Designing a minibinder against an endonuclease III homolog

A phenylalanine on one of the target's helices marks this site, with leucine, isoleucine, tyrosine and lysine side chains of the starting binder gathered around it. The target is an endonuclease III homolog from Methanothermobacter, and the binder is a three-helix protein of 68 residues.

Target sequence: MLHRTRAEQVLEIYENFVEKFPDFKSVCEAGQETIEKEMESLGLRWRARNLHKLACEIESRHGGAVPKNKNDLLELPGIGNYISSAFLCFSKNIPEPLLDTNTVRIIGRLFDLEISDSSRRKKDFETVMRKILEFGDCRHLSLSMIDFGEAVCRASDPLCHECPLKLSCNFYRRC

Starting binder sequence: MKDFKKMSFEEKLKFYYENASEEEKELYEKYAEKRAKSFKPLPEEEAYKARLDMVLALREIYIEKEKQ

Every structure and binding outcome here comes from computation, with no experimental measurement behind it. Each round makes swaps in the working design, the best binder so far. Residues numbered above 68 always belong to the target.

Round 1. Q: Is the binder worse than the starting design after Y to N at position 62? A: Yes, it is predicted to bind worse. On helix 3, the binder's Y62 rests against target F111, S168 and C169 and hydrogen-bonds to R173. Asparagine keeps F111 and bonds to the S168 backbone, but loses C169 and R173. The tyrosine's reach probably lets it span this patch, and it stays.

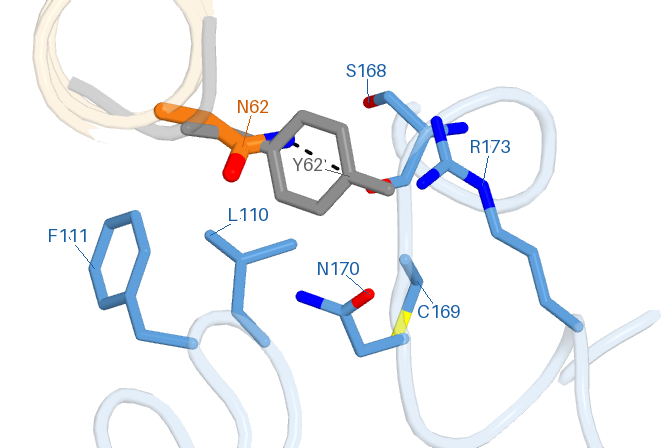
Y to N at position 62 near target F111, S168, C169 and R173, with the old side chain gray, the new one orange and target residues blue. Each close-up shows one of several predicted models, with close polar atoms joined by dashes; the text follows the consensus of the predictions, so the two can differ.

Round 2. Q: Do E to K at position 23 and R to H at position 59 improve binding? A: No, predicted binding is far worse. The binder's E23, on helix 2, lies against target L167, while R59, on helix 3, only grazes L165 and S168. The variant cannot be placed reliably on the target, so there are no new contacts to compare. A lysine at 23 might be repelled by nearby target K166, but either swap could be responsible. Both are dropped.

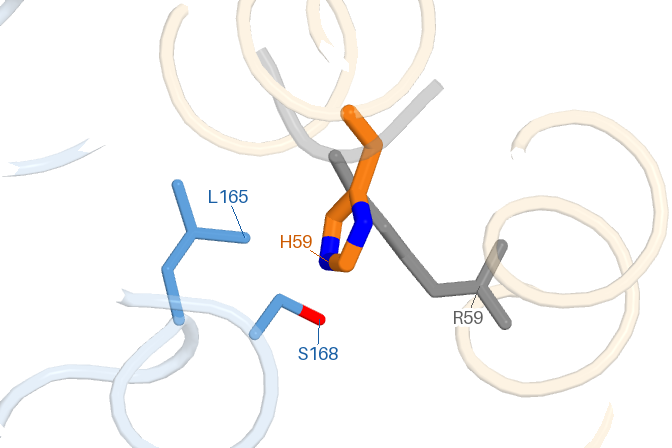
R to H at position 59, with target L165 and S168.

Round 3. Q: Would K to Q at position 65 make a stronger or a weaker candidate? A: Neither; it seems equivalent in the prediction. Near the end of helix 3, both side chains lean on target F111, so the positive charge appears dispensable. The working design keeps K65.

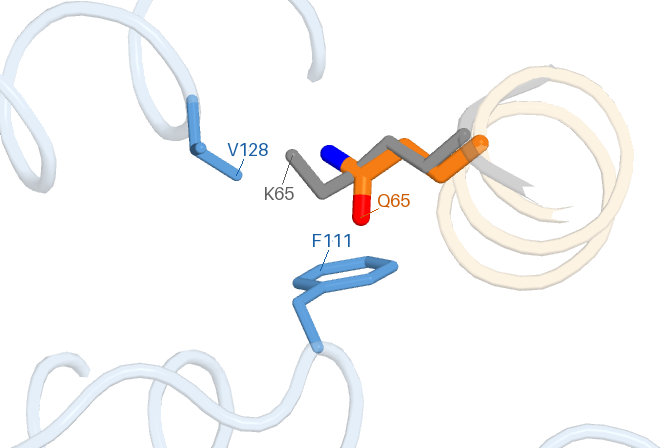
K to Q at position 65, with target F111 and V128.

Round 4. Q: Does I to L at position 61 leave a worse binder than the working design? A: No, modelled binding is about the same. Either isomer on helix 3 fits against target F111, K131 and I132. The binder's L58 loses touch with F111 and M145, and its Y62 with F111, suggesting that this hydrophobic patch tolerates some rearrangement. I61 stays.

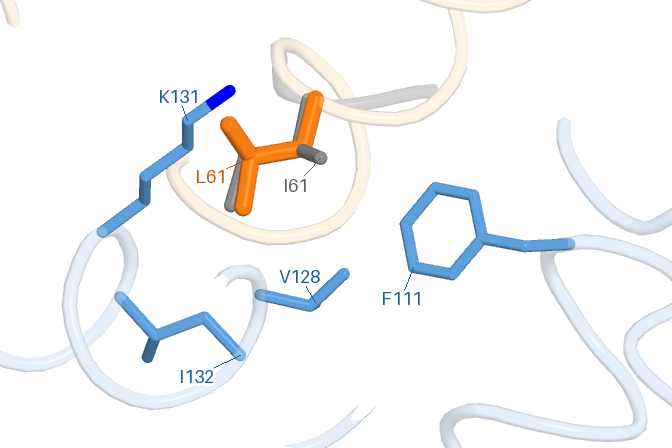
I to L at position 61, with target F111, K131 and I132.

Round 5. Q: Do K to E at position 49 and A to L at position 50 help the binder hold the target? A: Yes, predicted binding goes up greatly. Both sit on helix 3, where position 49 has no lasting target contact before or after. L50 keeps alanine's contact with target H140 and adds S144, including a backbone hydrogen bond. The binder's N-terminal region also resettles: F4, K5 and K12 engage target F135 and G136, while F9 and L13 let go. Added packing or the charge reversal could contribute, and the pairing leaves the credit undecided. Both swaps enter the working design.

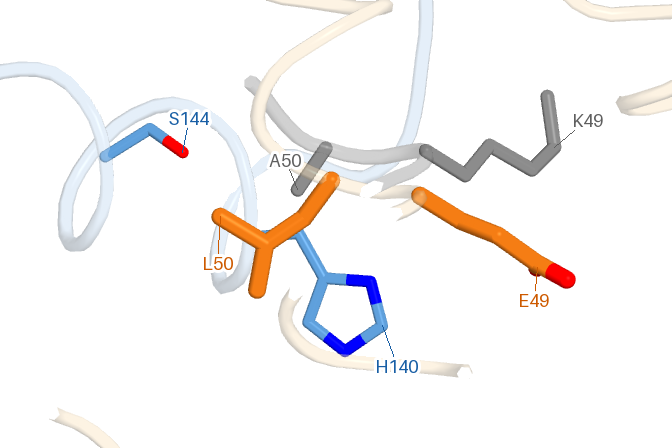
K to E at position 49 and A to L at position 50, with target H140 and S144.

Round 6. Q: Is the binder weaker or stronger with P to I at position 41 and L to A at position 50? A: Stronger, by the prediction. In the loop before helix 3, proline has no stable partner, whereas isoleucine meets target L143, a natural hydrophobic match. The restored A50 gives up packing against S144 but keeps H140 and the backbone hydrogen bond. Binder residues E23, F39 and L42 gain contacts, and R51 loses its salt bridge to target D147. A better seated loop is a plausible reason, though neither swap is tested alone. Both carry forward.

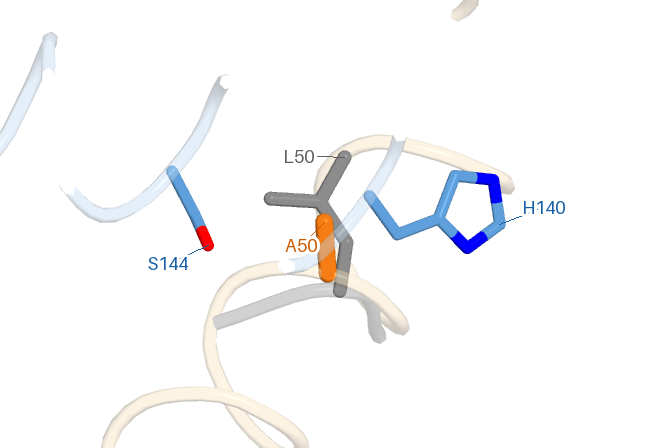
L to A at position 50, with target H140 and S144.

Round 7. Q: Is binding worse after L to I at position 42 and E to N at position 60? A: No, it is computed to be about the same. In the binder's loop, I42 keeps target L143 but loses H140, while neighboring I41 picks up target E8. On helix 3, N60 touches F135 as glutamate does, so that contact seems not to need a charge. Neither swap is kept.

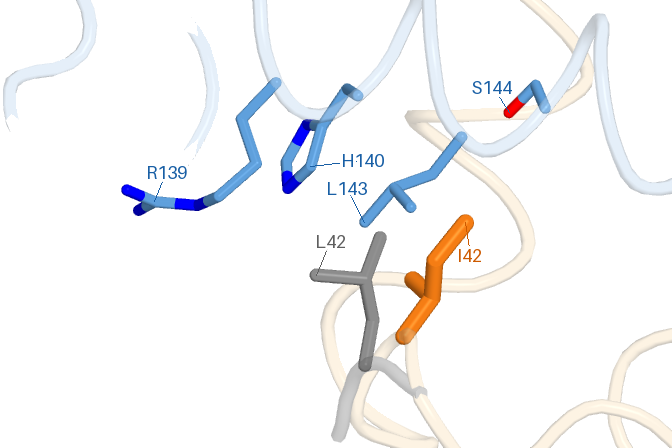
L to I at position 42, with target H140 and L143.

Round 8. Q: Do E to K at position 24 and E to Q at position 66 make the binder bind better? A: No, it is predicted to bind far worse. On helix 2, K24 still lies against target L167. On helix 3, Q66 forfeits the salt bridge to R173 and merely brushes N170. The binder's E46 also loses its hydrogen bond to H140. Both swaps remove negative charge near a target stretch bearing K166 and R173, which may explain the drop, though their shares are unknown. Both glutamates stay.

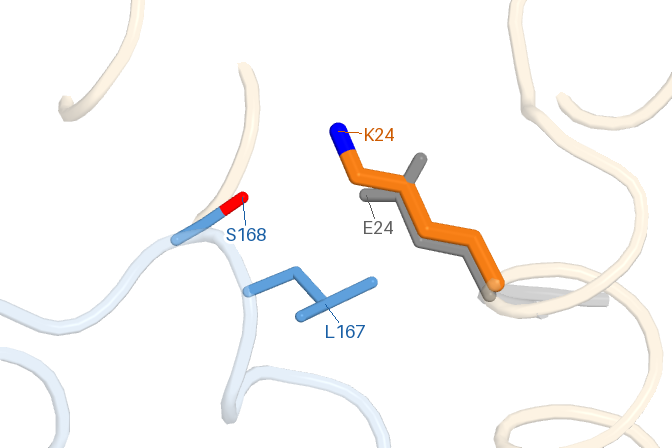
E to K at position 24, with target L167 and S168.

Round 9. Q: Would K to N at position 5 with L to F at position 58 give a stronger or a weaker candidate? A: Weaker, the modelling suggests. In the binder's opening loop, N5 keeps the backbone hydrogen bond with target E134 but no longer nestles against E134 and G136. On helix 3, L58 sits among target L110, F111, I132 and L165; phenylalanine touches these plus I106, I107 and M145. More contact need not mean a better fit: the ring may crowd the pocket, or the loss at position 5 may matter. Both are discarded.

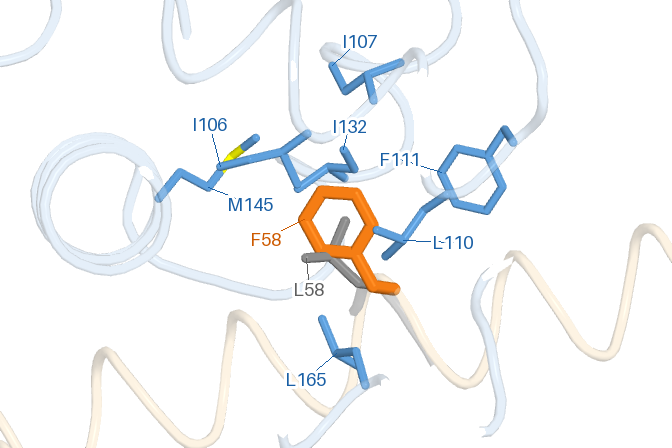
L to F at position 58, with target I106, I107, L110, F111, I132, M145 and L165.

Round 10. Q: Is the binder worse off with K to V at position 65? A: No, expected binding is about the same. The shorter valine loses target F111 but also removes a positive charge close to target K131. These effects may cancel or, as round 3 suggests, the position may matter little. K65 remains.

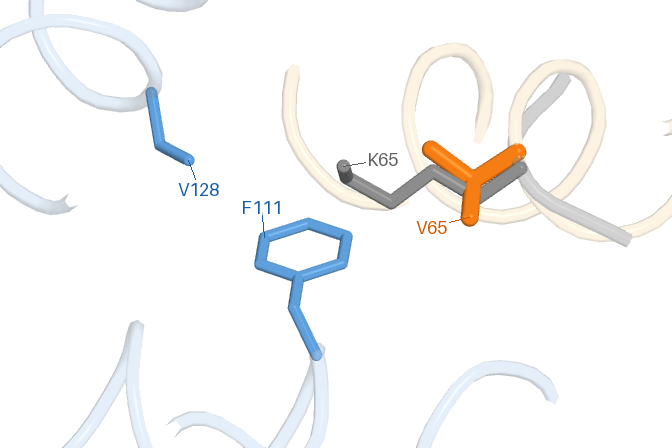
K to V at position 65, with target F111 and V128.

Round 11. Q: Does A to V at position 50 improve binding? A: No, predicted binding falls. Valine still touches target H140, but the backbone hydrogen bond to S144 disappears and the binder's L42 parts from L143. Size alone is an unlikely cause, since the larger leucine makes that bond. Valine branches right beside the backbone, which may suit this helical position poorly. A50 stays.

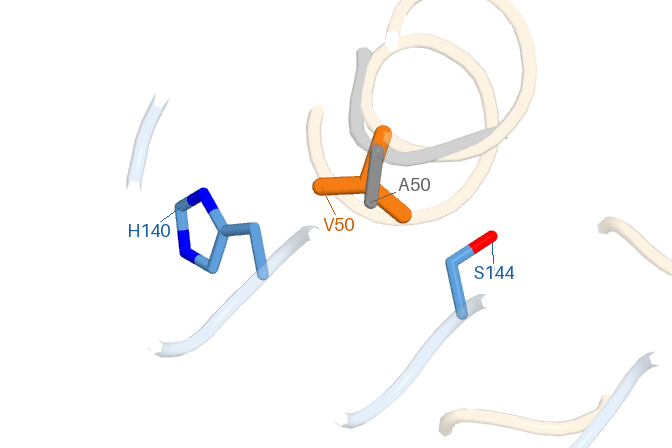
A to V at position 50, with target H140 and S144.

Round 12. Q: Is the variant with R to M at position 51 a stronger or a weaker candidate? A: Stronger, as modelled. In the working design, this helix 3 arginine only skims target S144, and methionine does likewise, so the contacts do not explain the gain. One possibility is that a neutral side chain costs less to shield from water than an unpaired charge. M51 joins the working design.

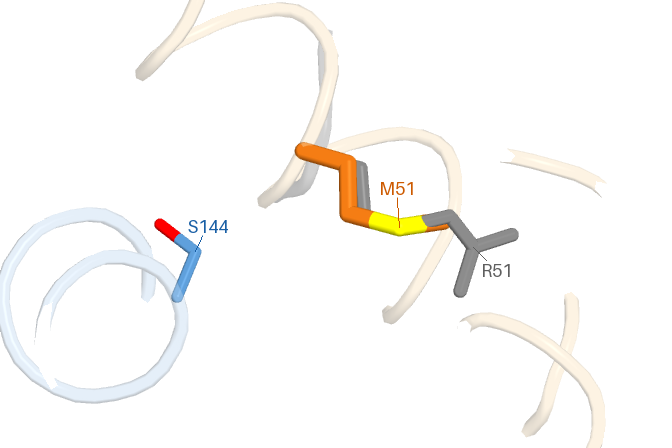
R to M at position 51, with target S144.

Round 13. Q: Is the binder worse after Y to I at position 28 and I to L at position 61? A: Yes, it is expected to bind worse. On helix 2, I28 sits more fully against target P164 than tyrosine does. L61 keeps F111, K131 and I132 but lacks the F135 contact that I61 now makes, and the binder's E46 loses a salt bridge to R139. The neutral result in round 4 casts some suspicion on position 28, but the design has changed since then. Neither swap is kept.

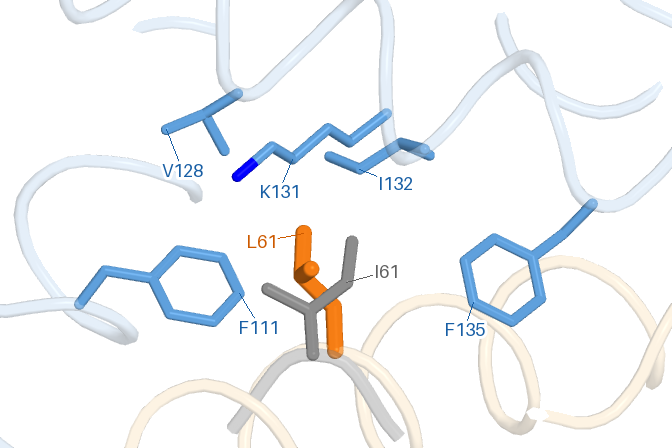
I to L at position 61, with target F111, K131, I132 and F135.

Round 14. Q: Do L to Y at position 27 and I to L at position 41 strengthen binding? A: No, predicted binding stays about the same. On helix 2, tyrosine trades leucine's contact with target E162 for a hydrogen bond to K166, while the binder's E23 loses its salbridge to that lysine. In the loop, L41 covers L143 as isoleucine does. Gains and losses may balance, and the working design is unchanged.

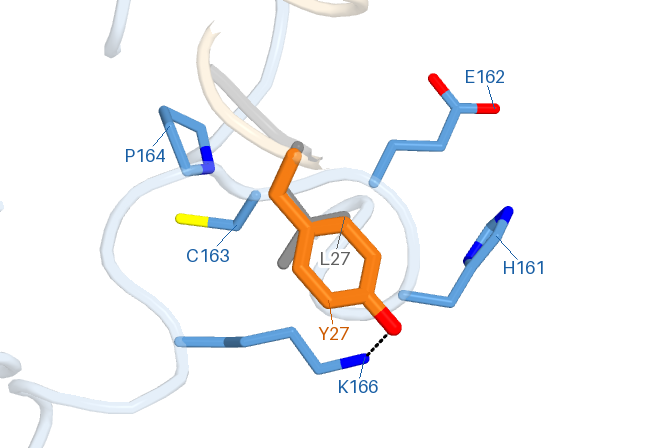
L to Y at position 27, with target E162, P164 and K166.

Round 15. Q: Would E to Y at position 24 with A to G at position 57 be stronger or weaker? A: Far weaker, according to the prediction. Y24 keeps target L167 and adds P164 and hydrogen bonds to S168. On helix 3, however, glycine scarcely reaches I132 and F135, where alanine's methyl group rests. Salt bridges from binder E23 to K166 and from binder R35 to D147 also vanish. Glycine may leave a gap and loosen the helix, or the lost charge at 24 may hurt. Both are dropped.

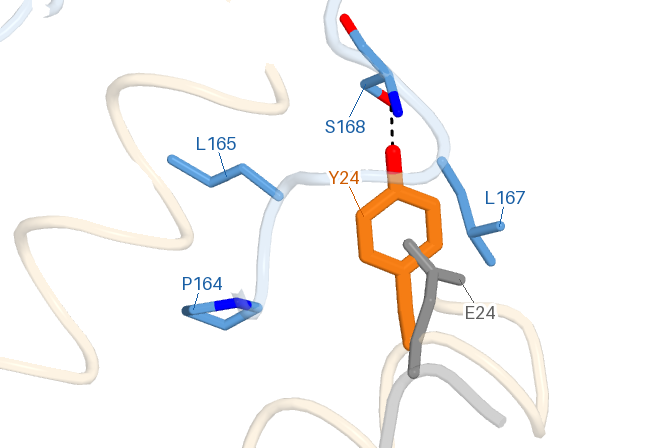
E to Y at position 24, with target P164, L167 and S168.

The best design overall comes from round 12 and is predicted to bind far better than the start, with a confidently modelled interface. It carries P to I at position 41, K to E at position 49 and R to M at position 51.

Final binder sequence: MKDFKKMSFEEKLKFYYENASEEEKELYEKYAEKRAKSFKILPEEEAYEAMLDMVLALREIYIEKEKQ

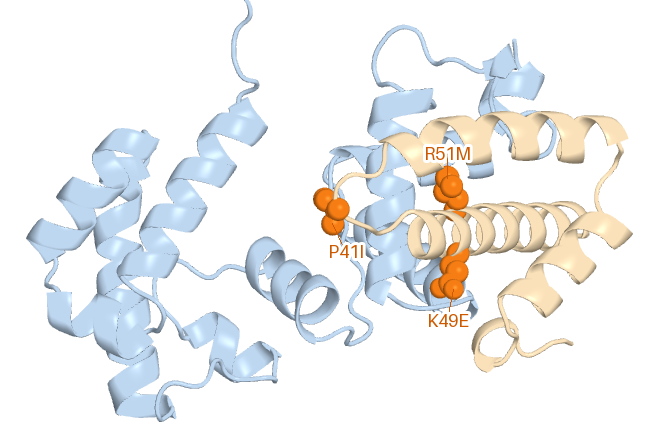
The final complex, with the target pale blue, the binder pale orange and side chains that differ from the start as orange spheres.

The predictions favor a binder whose helix 3 lays hydrophobic side chains, M54, A57, L58 and I61, across the target surface around F111, I132, F135 and M145. Tyrosine at 62 and glutamate at 66 reach target R173. Helix 2 adds the aromatic Y31 against F148, V152 and P164, acids at 23 and 24 near K166 and L167, and bases at 34 and 35 opposite E162 and D147.

They also favor methionine over arginine at binder position 51 and alanine over valine at 50. Isoleucine or leucine at 41 and glutamate at 49 have support only from paired swaps, while position 65 is tolerant. The predictions argue against shortening Y62 to asparagine and, less certainly because those swaps come in pairs, against removing the acids at 23, 24 and 66 or placing isoleucine at 28, glycine at 57 or phenylalanine at 58.